Biochemist: A binder here has to cover greasy side chains while satisfying the exposed backbone groups among them. The target is FabZ, the 3-hydroxyacyl-[acyl-carrier-protein] dehydratase from Burkholderiales, and the binder is a nanobody. Both are numbered sequentially, with no antibody scheme.

The target sequence: MNEPAVHLTRRVAHDHPAFAGHFPGQPLWPGVLLLAEVMEALQAAPALAARLGERPTLAQAKFLAPVGPGDTLVVLLYDEPRGLRFELRRGEVLAASGLLLPEAAA

The starting nanobody: EVQLVESGGGLVQPGRSLTLSCAASGFISRNAIMGWYRQAPGKQRELVAAIFSSLIIQADSVKGRFTISRDNAKNSIYLQMNSLRPEDTALYYCALDQGRVDAIRAGNPDYWGQGTQVTVSS

Backbone model:
Amino acid sequence: MNEPAVHLTRRVAHDHPAFAGHFPGQPLWPGVLLLAEVMEALQAAPALAARLGERPTLAQAKFLAPVGPGDTLVVLLYDEPRGLRFELRRGEVLAASGLLLPEAAA
Amino acid sequence: EVQLVESGGGLVQPGRSLTLSCAASGFISRNAIMGWYRQAPGKQRELVAAIFSSLIIQADSVKGRFTISRDNAKNSIYLQMNSLRPEDTALYYCALDQGRVDAIRAGNPDYWGQGTQVTVSS
């Protein structure tokens, strides 16, 4: 049974700065902000964050449902041998999922 | 409107390095994703690397050799290309999207540069 290394709940603010200027009328979080929430949640797992490094690679990403003002977002991070698997859920709906790997050495 | 200006391309021998630069001007969202694509003769344009906040997308064929970086104060990104191979020969394009990761992965960003040629040959 895989238990998440991080399980956080987060409210998407109606006045979130990301909604200004780009998405008038129907403000939705773009994929980059969903991934920013993953990175912020990773701070709750310092050992996993250290294994990933400062600039992890986004190896897989699926954006399956929109997230907007007033939504409650559940962030689940799974510590796996090759990296971090993440899920973002809006209620019972999987909004995004993917895989972060440690940055490859130059 | 966003304008993208690439520089740094050229002719180099295999095994050598180049650094590409791209400066963006105009309205650039704080959610902007910038990246590099390349198109070799007879091939489809492909994503090389993209950077947004602290995350990177990178093609498998360049892992360990190419490094993307960003200077937010200058709205610029860079591609350090090490251990260049003849198969890296291509026209390299800078691209910007105002926040859609799927658009970057699909090769449909909001804006494109004009491209800078990199030629790797003996």

Structural biologist: Every structure and outcome I describe is computed, so the effects are plausible but unverified by measurement.

Biochemist: How does F52I affect recognition of the target?

Structural biologist: Predicted recognition improves, and this variant becomes the reference for comparison. In CDR2, either side chain rests against target V32 and L35. The smaller, branched isoleucine may fit that aliphatic patch more comfortably, though the contacts alone don't show why.

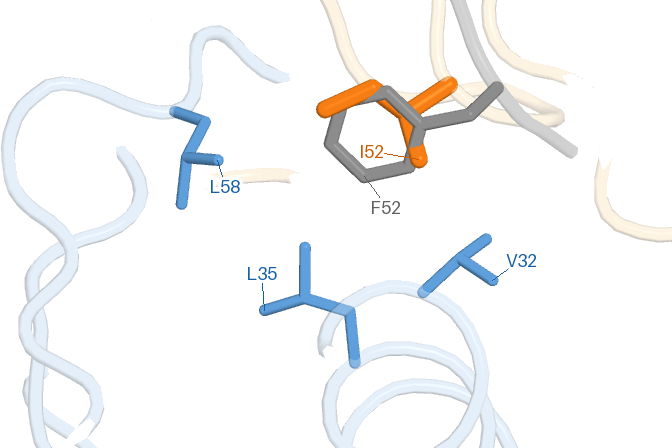
F52I, with the old side chain gray, the new one orange, and target V32, L35 and L58 blue. These views use one predicted model apiece and draw its polar contacts as dashes; a bond that most other predictions lack is treated as absent in the text.

Biochemist: Does I57L loosen the hold on the target?

Structural biologist: Yes, the modelled hold is reduced, so I57 stays. This CDR2 isoleucine packs against target L58, which leucine only grazes. Binder I52 also loses target L35, and binder R105 loses its hydrogen bond to the target L58 backbone, suggesting that the altered branching unsettles its neighbours.

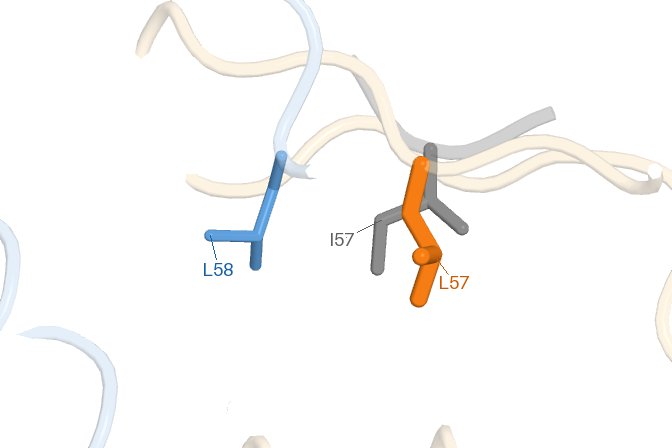
I57L beside target L58.

Biochemist: Would R30W+I56M+V101S be preferred over the reference?

Structural biologist: No, the reference is predicted to bind far better. There, binder R30 hydrogen-bonds to the target P17 backbone, binder I56 pairs its backbone with target P56 and L58, and binder V101 covers target G31, L35 and F63. The variant has no reliable placement, and no single change can be blamed.

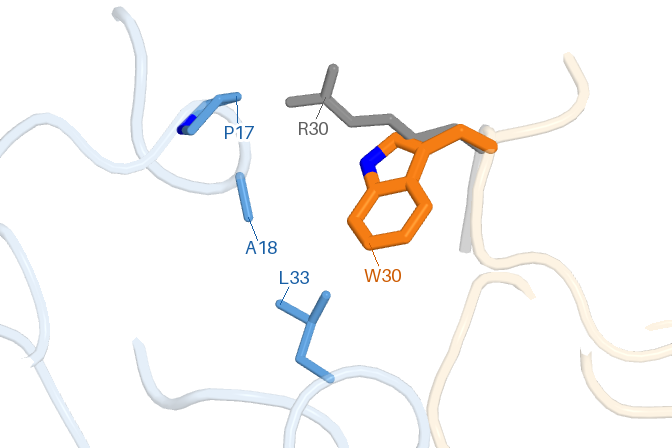
R30W overlaid on the reference pose, near target P17, A18 and L33.

Biochemist: What does S54W do to binding?

Structural biologist: It greatly weakens predicted binding. Serine in CDR2 lightly brushes target M39, E54, R55 and P56, whereas tryptophan leaves the docking uncertain. I infer that a broad, rigid ring fits this partly charged edge poorly.

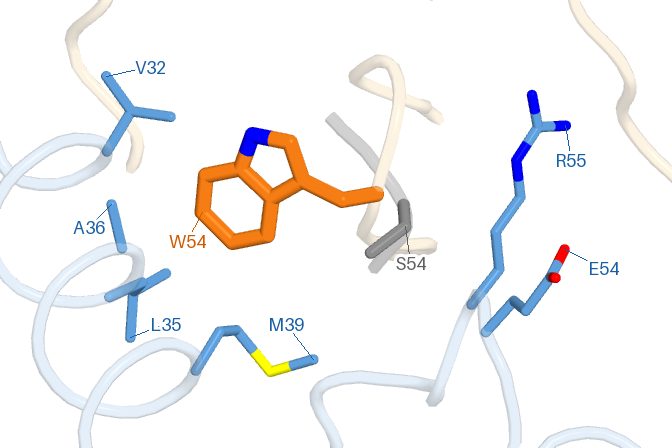
S54W among target V32, L35, M39, E54 and R55.

Biochemist: Which binds more tightly, R30Y+S54G+G99E or the reference?

Structural biologist: The reference, by prediction. In CDR3, G99 makes backbone hydrogen bonds with target G31 and V32, which glutamate trades for packing against target F23 and P30. Binder Y30 loses arginine's bond to target P17, and binder G54 makes only glancing contact. The lost hydrogen bonds may explain the decline, but the changes aren't separated.

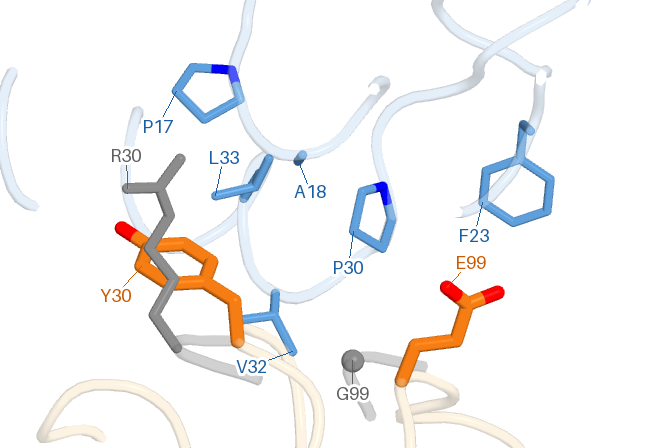
G99E and R30Y, with target P17, F23, P30, V32 and L33.

Biochemist: What is the effect of V101M on recognition?

Structural biologist: Predicted recognition suffers badly. The CDR3 valine nestles against target G31, L35 and F63, while methionine yields no dependable pose. Both are hydrophobic, so this spot probably needs a compact shape.

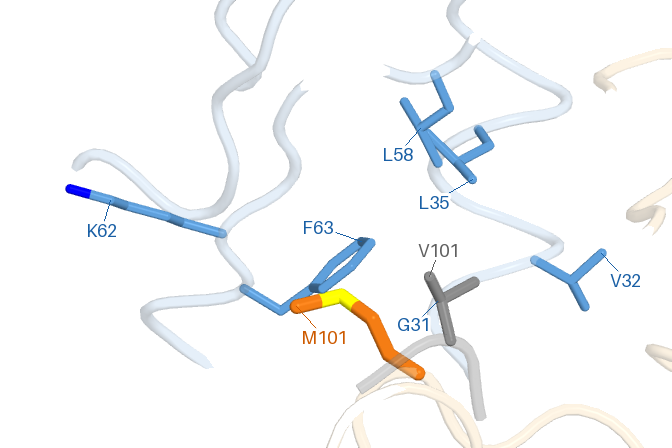
V101M overlaid on the reference pose, with target G31, V32, L35 and F63.

Biochemist: Does S53N reduce the hold?

Structural biologist: No, the computed hold becomes much firmer, and this is the new reference. Serine at this CDR2 position has no consistent contact. Asparagine just reaches target V32, and binder V101 gains packing on that same residue. Asparagine might steady the loop, but these modest contacts don't explain so large a gain.

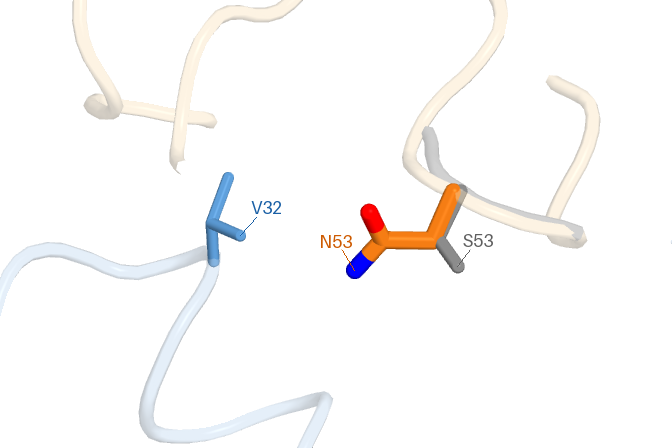
S53N near target V32.

Biochemist: Would N31Y+S54R+R105L be preferred for engaging the target?

Structural biologist: Yes, it is expected to bind better, and all three changes carry forward. In CDR1, tyrosine keeps asparagine's contacts with target V32 and L33 and adds A18, H22 and P30. Binder R54 lies against target M39 and E54 and hydrogen-bonds to the G53 and E54 backbone. Unlike tryptophan, arginine is flexible and ends in several donors, which may suit that edge. Binder L105 gives up the bond to target L58 for contact with A61. The credit belongs to the set.

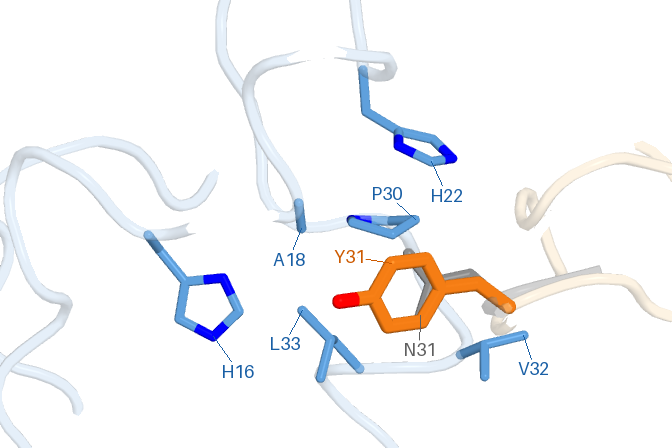
N31Y against target A18, H22, P30, V32 and L33.

Biochemist: What does L55V+G99N+R100F do to binding?

Structural biologist: It sharply weakens predicted binding, leaving no trustworthy pose. In the reference, binder L55 reaches target L35, M39, P56 and L100, binder G99 bonds to the target backbone, and binder R100 leans on target F23. Valine may be too short, or asparagine may crowd glycine's place, but neither is tested alone.

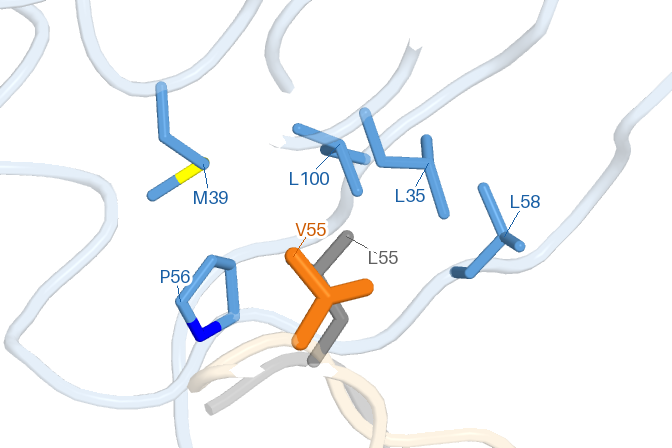
L55V among target L35, M39, P56, L58 and L100.

Biochemist: Between S29N+Y31L+L55K and the reference, which binds more tightly?

Structural biologist: The reference, by a wide predicted margin, and the variant can't be placed with confidence. Binder S29 only skims target H22, so I suspect the other changes more. Y31L removes a broadly contacting ring, and L55K brings a charge to a hydrophobic patch, where shedding water is costly.

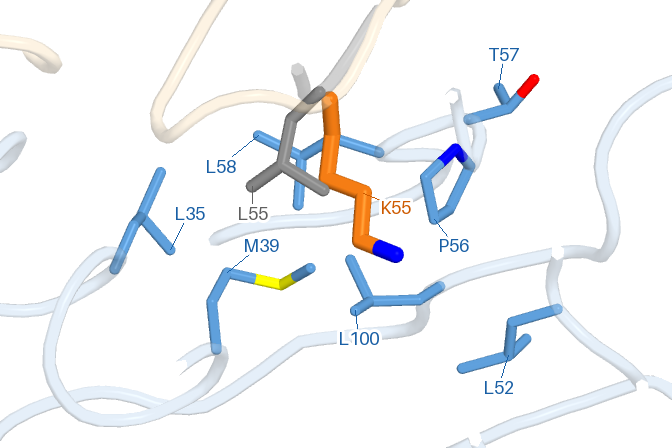
L55K overlaid on the reference pose, with target L35, M39, P56 and L100.

Biochemist: How does Q98D affect recognition?

Structural biologist: Modelled recognition improves, and D98 joins the reference. This CDR3 residue keeps its backbone hydrogen bond to target H22 and adds one through its side chain, plausibly because a short carboxylate is well placed to accept from histidine. Binder Y31 also gains a bond to the target A18 backbone, although some packing on target P30 and V32 is lost.

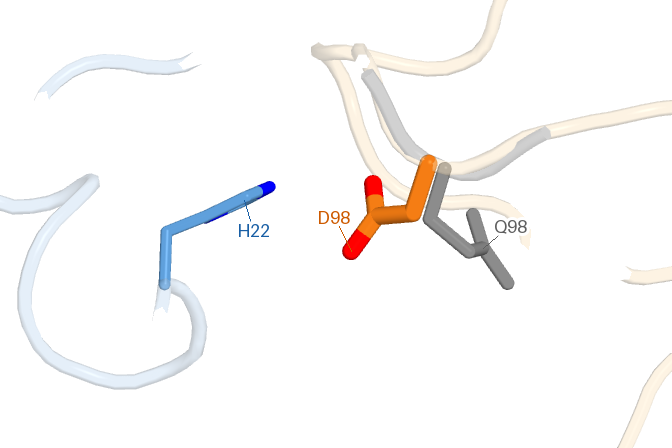
Q98D beside target H22.

Biochemist: Does D98W+G99M+R100F reduce the hold?

Structural biologist: Yes, the predicted hold is greatly reduced. Tryptophan forfeits aspartate's hydrogen bonds to target H22. Methionine adds packing against target H22, F23 and P30 and keeps the backbone bond to G31, but loses the one to V32. Phenylalanine meets target F23, as arginine does. Extra greasy contact apparently fails to repay the lost polar pairing.

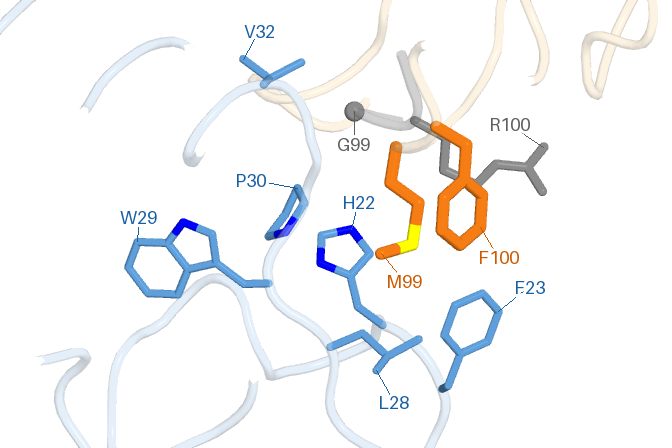
G99M and R100F, with target H22, F23, P30 and V32.

Biochemist: Would I52F+R54S+D98Y be preferred over the reference?

Structural biologist: No, the reference is computed to bind far better. Phenylalanine still meets target V32 and L35, but serine loses arginine's bonds to target G53 and E54, and tyrosine keeps only the backbone bond to target H22. Each could contribute, and the result agrees with the earlier preference for binder I52.

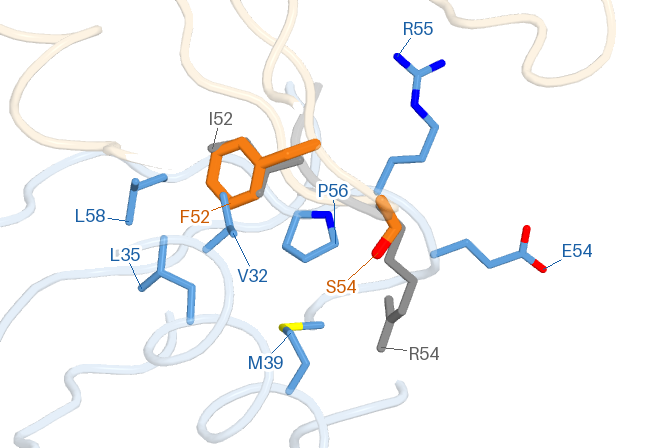
R54S and I52F, with target V32, L35, M39 and E54.

Biochemist: What does I33F do to binding?

Structural biologist: Nothing notable; predicted binding holds steady, and I33 stays. The CDR1 isoleucine touches target V32, while phenylalanine finds no lasting partner. Binder Y31 also loses target V32, and framework I68 loses its backbone bond to target R55. The contacts don't explain why this is tolerated.

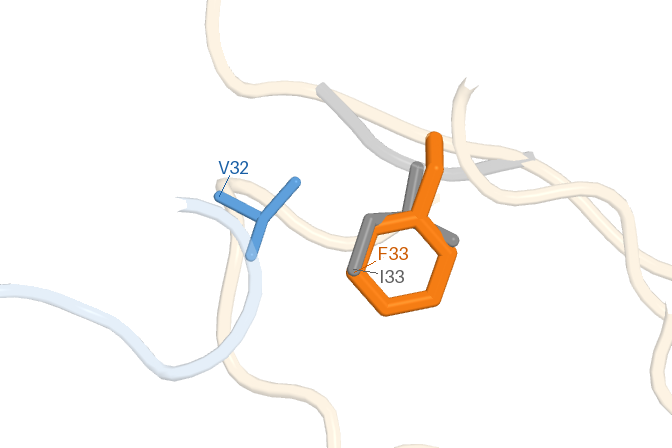
I33F near target V32.

Biochemist: Compare I57L with the present reference: which binds more tightly?

Structural biologist: Neither; they look equivalent in the predictions, so I57 remains. Here leucine packs against target L58 just as isoleucine does. Its earlier penalty seems to depend on the surrounding binder sequence.

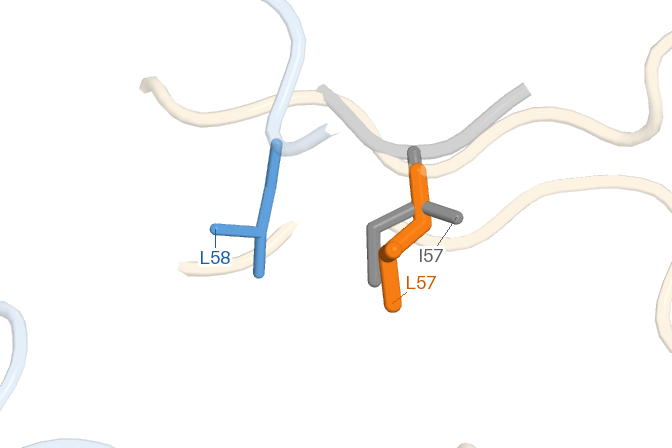
I57L alongside target L58.

Biochemist: How does L55I affect recognition?

Structural biologist: Predicted recognition looks essentially the same, and L55 is kept. Isoleucine retains target L35, M39 and L100 and exchanges P56 for L58. An aliphatic side chain of equal size appears to serve this CDR2 position equally well.

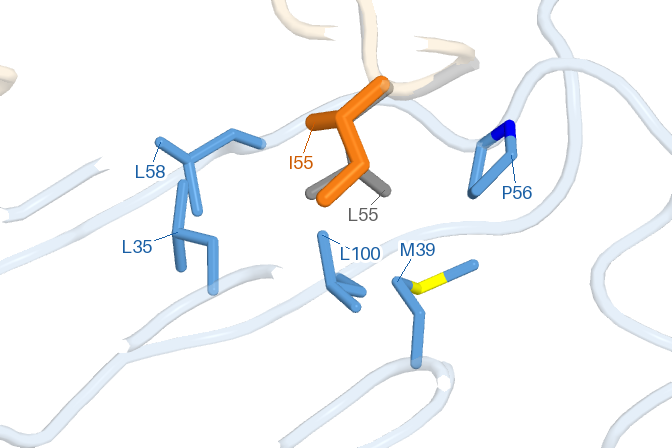
L55I among target L35, M39, P56, L58 and L100.

Biochemist: Which design ranks best overall?

Structural biologist: The one carrying N31Y+F52I+S53N+S54R+Q98D+R105L. It is predicted to bind far better than the start, with a confidently modelled interface.

Its sequence: EVQLVESGGGLVQPGRSLTLSCAASGFISRYAIMGWYRQAPGKQRELVAAIINRLIIQADSVKGRFTISRDNAKNSIYLQMNSLRPEDTALYYCALDDGRVDAILAGNPDYWGQGTQVTVSS

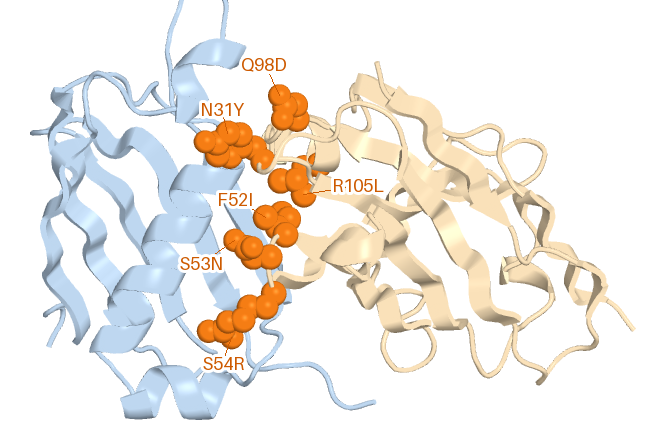
The whole final complex, with the target pale blue, the binder pale orange and side chains that differ from the start as orange spheres.

Biochemist: So what does this target want from a binder?

Structural biologist: The predictions favor aliphatic side chains over the patch around target V32, L35 and M39: isoleucine at binder 52, leucine or isoleucine at 55, and compact valine at 101. Alongside, binder I56 and G99 pair backbone to backbone with the target, and binder D98 hydrogen-bonds to target H22. Binder N53 is strongly favored despite little contact. Binder Y31 and R54 offer packing plus hydrogen bonds, though their support comes only from combined changes.

On the binder, the predictions argue against tryptophan at 54, methionine at 101 and phenylalanine at 52. With less certainty, because those changes come in groups, they also disfavor replacing G99, putting an aromatic ring at 98, or making 55 shorter or charged.